# Shaping a nanobody against a bacterial Nif11 domain

A glutamate at the very end of the target's chain sat within reach of all three binding loops of a nanobody. The target was a bacterial Nif11 domain-containing protein, and the site combined acidic side chains with a greasy loop and a helical tryptophan. Every structure and binding verdict here came from computation, not measurement.

Target: MKSPEDFLERVTDRDSFIAFVEALAAERADAAEIERANPQAYMVDGAHNWKNGEIEGFLWAALRYFEPGPYHRPDSEPGWRMFAEFLWCGKIIE

Starting nanobody: EVQLVESGGGLVQAGGSLRLSCAASGSISDISIMGWYRQAPGKQRVVVASIRRYGRKKYSNSVKGRFTISRDNAKNTVYLQMNSLKPEDTAVYYCWLRQGGETRYWGQGTQVTVSS

This is the structural model for those sequences.
Amino acid sequence: MKSPEDFLERVTDRDSFIAFVEALAAERADAAEIERANPQAYMVDGAHNWKNGEIEGFLWAALRYFEPGPYHRPDSEPGWRMFAEFLWCGKIIE
Amino acid sequence: EVQLVESGGGLVQAGGSLRLSCAASGSISDISIMGWYRQAPGKQRVVVASIRRYGRKKYSNSVKGRFTISRDNAKNTVYLQMNSLKPEDTAVYYCWLRQGGETRYWGQGTQVTVSS
Repeated sequence: MKSPEDFLERVTDRDSFIAFVEALAAERADAAEIERANPQAYMVDGAHNWKNGEIEGFLWAALRYFEPGPYHRPDSEPGWRMFAEFLWCGKIIE
Repeated sequence: EVQLVESGGGLVQAGGSLRLSCAASGSISDISIMGWYRQAPGKQRVVVASIRRYGRKKYSNSVKGRFTISRDNAKNTVYLQMNSLKPEDTAVYYCWLRQGGETRYWGQGTQVTVSS
């Protein structure tokens, strides 16, 4: 199966952005099922290497995209790629 | 590098309480997750509780409802409030943290002994 990261690489327009978000949401749902089945194994990081499995944590982590770091270029114009990378930070930024 | 110093361990009777503290110092950037592991005699080191930068707390089933993890980000310190202690909680308790990467930093451990 294609990973959300494979979709992220291809985001250039509205349709590819939607495809990425669908893939990301599907992976989160699968990770949640894996975590429910074995909660003790996922006390630190979530399944599929999810760093933020709760909505509030995901949103706070996504905002880190706008802070100095390896994932962000501070003065870029808004665009579909930027929105996708913002959401990706919600998953991967601890 | 990062240094972690635990305190607050000791001997306590069953039903009692202890509060562990762990202060981080050194090359501190933005600590993503802090937590506590414990190692009972002859057992593997296991996770007890964790707390992420944005406040999400997790507890092992054996301590849920009795232990509370918290952190003071201004002091780079994590706490473990341990209530209703049982002899089964006897272990060396280790704090640890991770700050945006794979490297985990560990304290030297503090002994908690619960007598019945």

Numbering runs sequentially along each chain, with no antibody scheme. That last target residue, Glu94, met the nanobody's Ser32 (CDR1), Arg52 and Arg53 (CDR2), and Arg98 (CDR3). Each trial mutated the current lead, the best nanobody so far, and was compared with it.

## Trial 1

R56H, in CDR2, was predicted to be helpful. Histidine rested against target Glu54 as arginine had, while the nanobody's Arg52 lost its salt bridge to target Glu94. These contacts did not explain the gain, but His56 entered the lead.

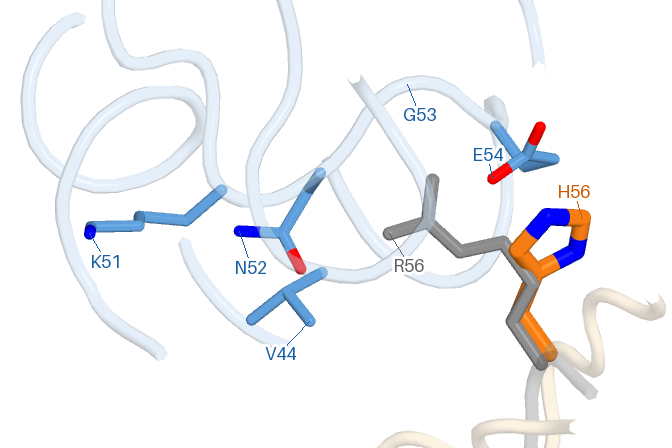
R56H near target Lys51 and Glu54, with the old side chain gray, the new one orange and target residues blue. Throughout, dashed lines are the polar contacts of just the one model drawn; some don't hold up in repeat predictions, and the text doesn't count them.

## Trial 2

R52K, also in CDR2, was predicted to be harmless. Arginine had formed a salt bridge with target Asp45 and hydrogen bonds to the backbone of Val44 and Lys51. Lysine kept only the Lys51 bond, suggesting that the wider network was dispensable. The lead stayed unchanged.

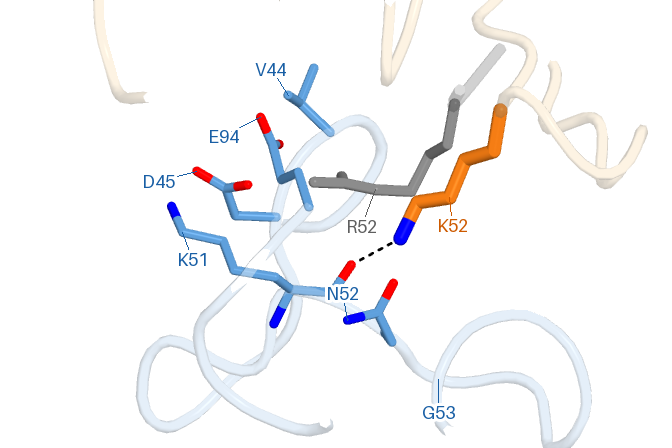
R52K beside target Val44, Asp45 and Lys51.

## Trial 3

Together, R52Y, R53E and K58Y were predicted to be very harmful, leaving no reliable binding arrangement. Three positive CDR2 side chains had gone, all hydrogen-bond donors to the target's backbone. Lost charge or added bulk could have been responsible, and no single mutation could be blamed.

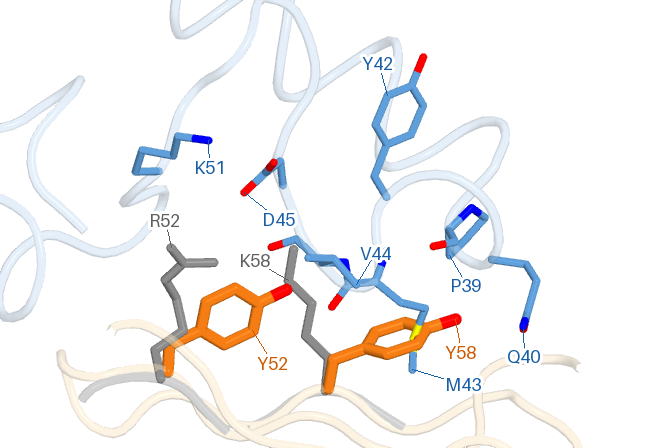
R52Y and K58Y laid onto the earlier pose, near target Tyr42, Met43 and Asp45.

## Trial 4

The prediction for R53L was harmful. Arginine had hydrogen-bonded to the backbone of target Glu94, despite lying near the like-charged target Arg64. Leucine found no lasting contact, so the polar link was probably worth more than relief from repulsion.

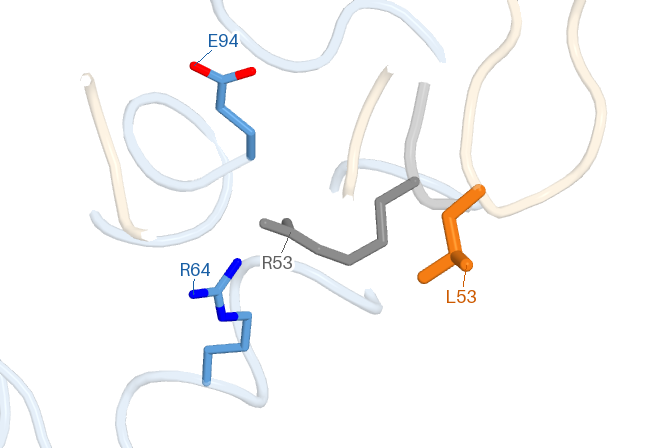
R53L with target Arg64 and Glu94.

## Trial 5

Pairing R52K with W96M, in CDR3, was predicted to be helpful. Lysine again kept only the bond to target Lys51, and methionine merely grazed target Val44, where tryptophan had rested. Since R52K alone had been neutral, W96M probably made the difference, although the contacts did not show how. Both were carried forward.

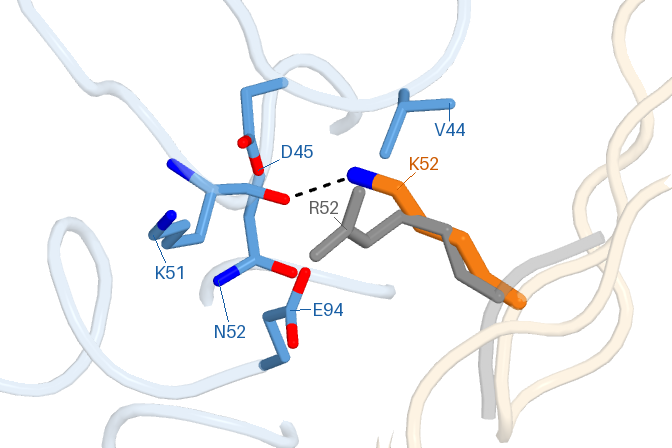
R52K near target Asp45, Lys51 and Glu94.

## Trial 6

S32K, K52E and R98K were predicted to be harmful as a group. Lys32 traded serine's hydrogen bond with target Glu94 for bonds to target Lys51 and Asn52, and Lys98 preserved the salt bridges to target Asp45 and Glu94. The nanobody's Glu52 lost its hold, perhaps because an acid suited these acidic surroundings poorly.

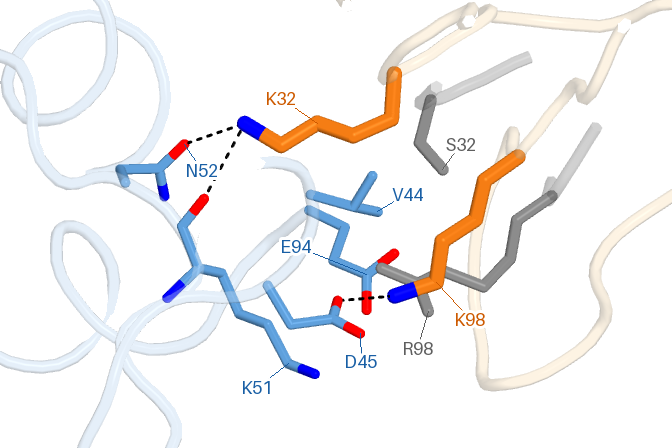
R98K and S32K among target Asp45, Lys51, Asn52 and Glu94.

## Trial 7

Y54M in CDR2, with Q99L in CDR3, was predicted to be harmful. Methionine lay against target Trp60 as tyrosine had, and leucine only brushed target Glu94, where glutamine had made no stable contact. The nanobody's framework Val47 lost its backbone hydrogen bond to target Gln40.

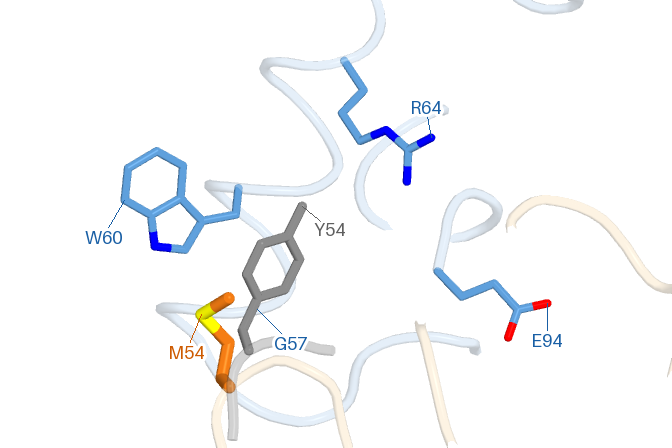
Y54M near target Trp60 and Arg64.

## Trial 8

On its own, Y54M was also predicted to be harmful, so the previous loss did not require Q99L. Contact with target Trp60 persisted, and the bond to target Gln40 again disappeared. In this background, a flexible chain may have matched the tryptophan less well than a ring.

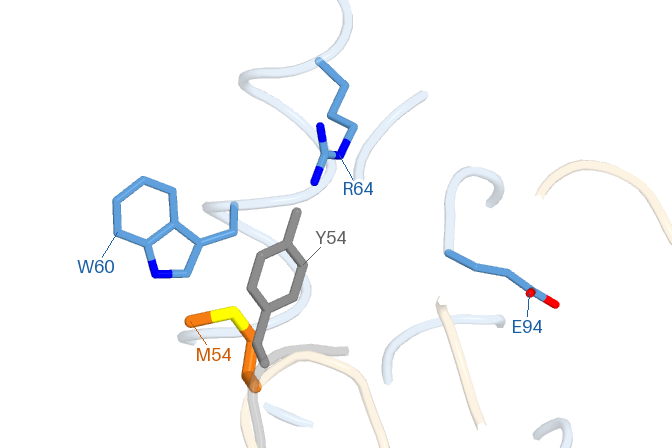
Y54M beside target Trp60, Arg64 and Glu94.

## Trial 9

Combining Y59F with R98N was predicted to be highly harmful. Position 59 remained peripheral, lightly touching target Met43 and now Gln40. Asparagine hydrogen-bonded to target Glu94 but could not replace arginine's salt bridges to Asp45 and Glu94. That lost charge was the likelier cause, though it was not isolated.

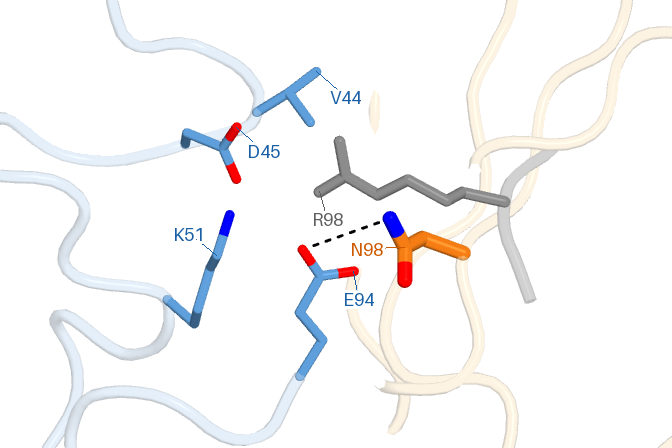
R98N with target Asp45, Lys51 and Glu94.

## Trial 10

Y54E, K58Y and R98K together were predicted to be severely harmful, and the nanobody could not be placed dependably. An acid replaced the ring against target Trp60, while a ring replaced the lysine that ran along target Met43 and bonded to Tyr42's backbone. Either could plausibly have disrupted the fit.

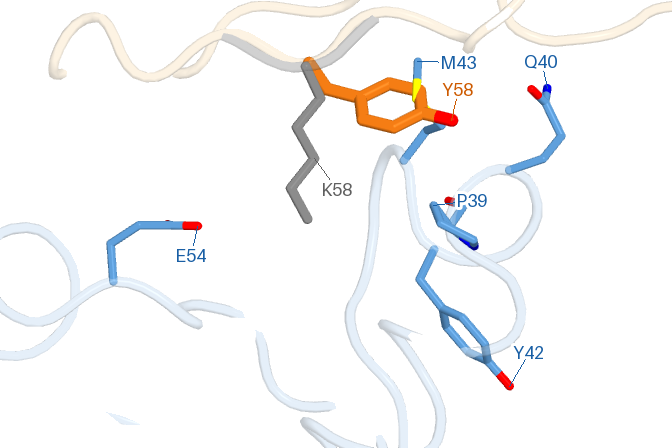
K58Y laid onto the earlier pose, near target Tyr42 and Met43.

## Trial 11

The trio S32G, K52G and H56L was predicted to be harmless. The glycines gave up hydrogen bonds to target Glu94 and Lys51. Leucine still leaned on target Glu54, without the hydrogen bond histidine had by then acquired. None of these bonds seemed essential, and the lead stood.

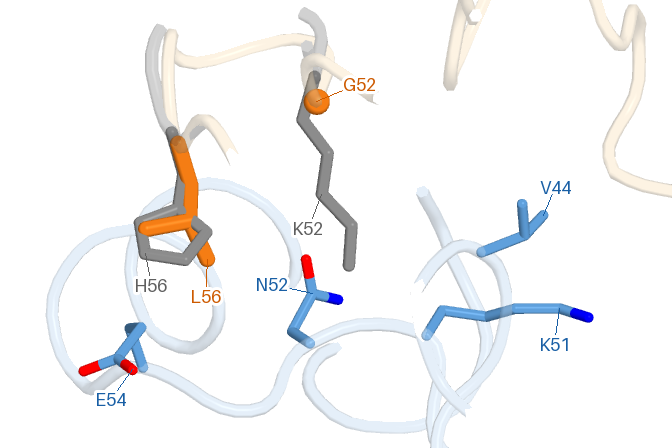
H56L and K52G near target Lys51 and Glu54.

## Trial 12

D30K, in CDR1, with K52R was predicted to be harmful. Lys30 exchanged aspartate's salt bridge with target Arg64 for one with target Glu67, placing a positive charge beside Arg64. The nanobody's Arg52 gained links to target Val44 and Glu54, but its Arg53 released target Glu94. Arginine at 52 had been tolerated earlier, making the charge reversal the stronger suspect.

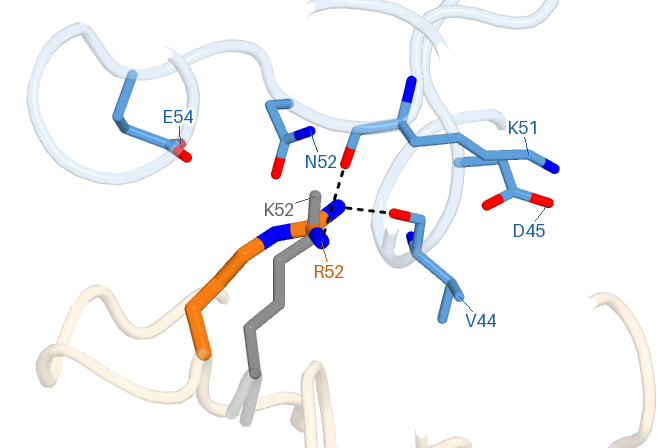
K52R among target Val44, Lys51 and Glu54.

## Trial 13

For S32Y, K52Y and K58F, the prediction was very harmful, with no trustworthy placement. Aromatic rings replaced side chains that had hydrogen-bonded to target Glu94, Lys51 and Tyr42, respectively. Since glycine had been tolerated at 32 and 52, crowding or the loss of the nanobody's Lys58 seemed likely explanations.

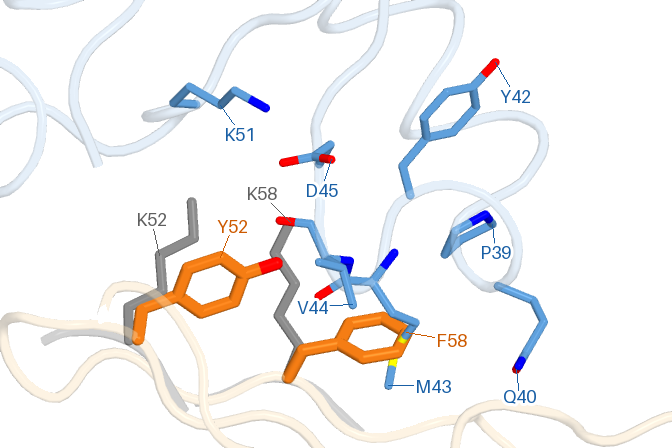
K52Y and K58F laid onto the earlier pose, near target Tyr42, Met43 and Lys51.

## Trial 14

R53H, K58R and R104K were collectively predicted to be harmless. Histidine lost the bond to target Glu94, and Lys104, in CDR3, lost faint contacts with target Val44 and Asp45. Arg58 stayed against target Met43 and swapped the Tyr42 bond for a possibly compensating salt bridge with target Glu54. The lead was retained.

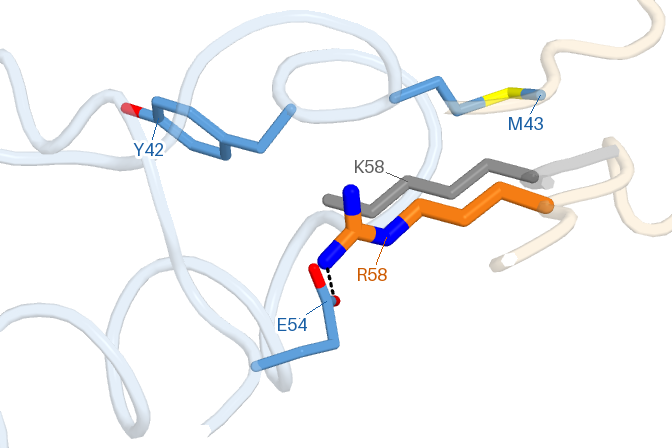
R58 from the K58R mutation, beside target Tyr42, Met43 and Glu54.

## Trial 15

T103E, in CDR3, was predicted to be harmless. Neither threonine nor glutamate engaged the target steadily, which probably explained the indifference to charge. It was not kept.

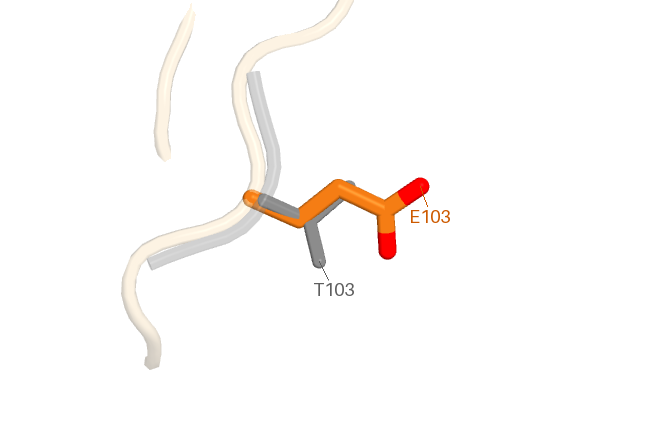
T103E, with no target residue close enough to draw.

## Trial 16

K52H, H56N and R98E were jointly predicted to be extremely harmful, yielding no credible binding geometry. The replaced residues had engaged target Lys51, Glu54 and the Asp45–Glu94 pair, respectively. A glutamate facing that acidic pair suggested repulsion, although the other mutations may have contributed.

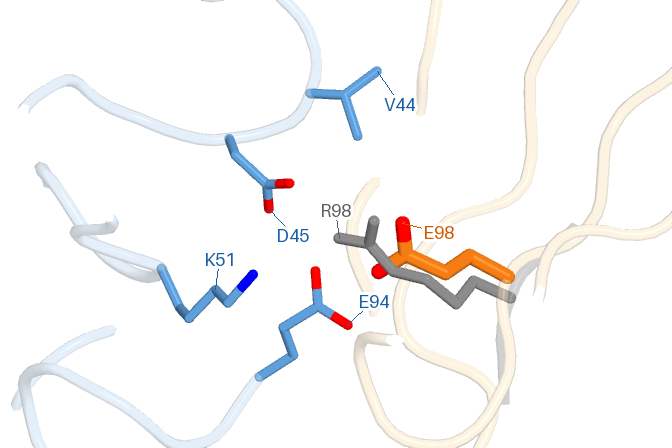
R98E laid onto the earlier pose, near target Asp45 and Glu94.

## Trial 17

I28V, Y54M and R104D together were predicted to be helpful. Position 28, in CDR1, stayed clear of the target, and Asp104 dropped arginine's faint contacts. Met54 reached target Glu56 as well as Trp60, and the nanobody's Arg53 also settled against Trp60. Links from the nanobody's Asp30, Ser32 and Lys52 to target Arg64, Glu94 and Lys51 were lost. Y54M alone had been harmful, so the gain apparently depended on one or both companions. All three were kept.

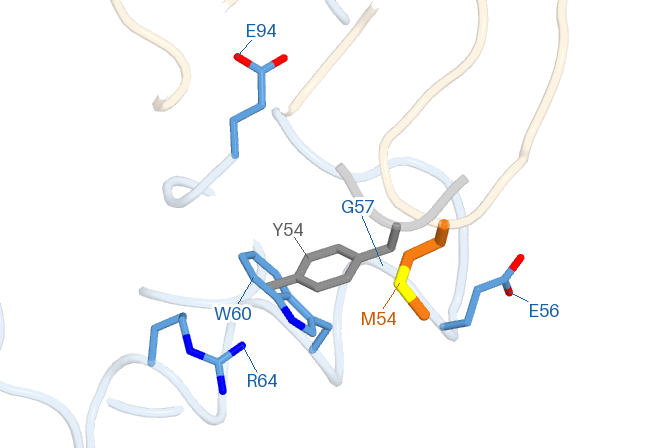
Y54M near target Glu56, Trp60 and Arg64.

## What the target wants

The best design carried I28V, R52K, Y54M, R56H, W96M and R104D. Its predicted binding was far better than the start's, with moderate confidence in the interface.

Final nanobody: EVQLVESGGGLVQAGGSLRLSCAASGSVSDISIMGWYRQAPGKQRVVVASIKRMGHKKYSNSVKGRFTISRDNAKNTVYLQMNSLKPEDTAVYYCMLRQGGETDYWGQGTQVTVSS

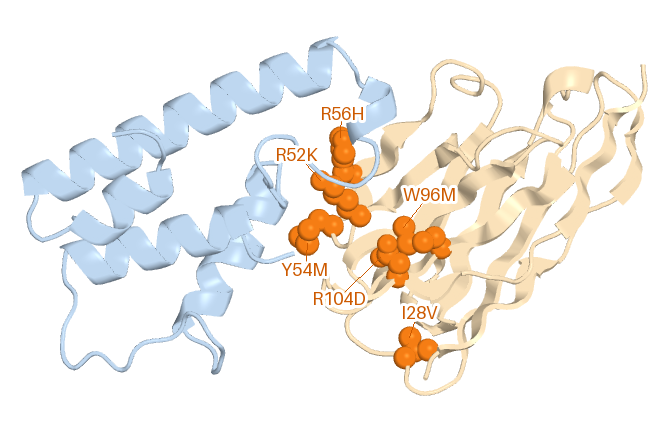
The final complex, with the target pale blue, the nanobody pale orange and side chains changed from the start as orange spheres.

The predictions favored a positive charge at nanobody position 98, best supported as arginine, bridging target Asp45 and Glu94. At 58 they favored lysine or arginine alongside target Met43, and at 53 an arginine reaching the backbone of target Glu94.

The target's Met43–Val44 loop was held by the nanobody's nonpolar Ile33, Val47 and Met96, with a hydrogen bond from Ser50. Target Trp60 suited tyrosine at 54, or methionine in the final background. Target Glu54 paired with the nanobody's His56 and Lys52, though both positions allowed some variation.

The predictions argued against leucine at 53 and, on evidence from combined mutations only, against rings at 52 or 58, acids at 52 or 54, lysine at 30, and giving up the positive charge at 98.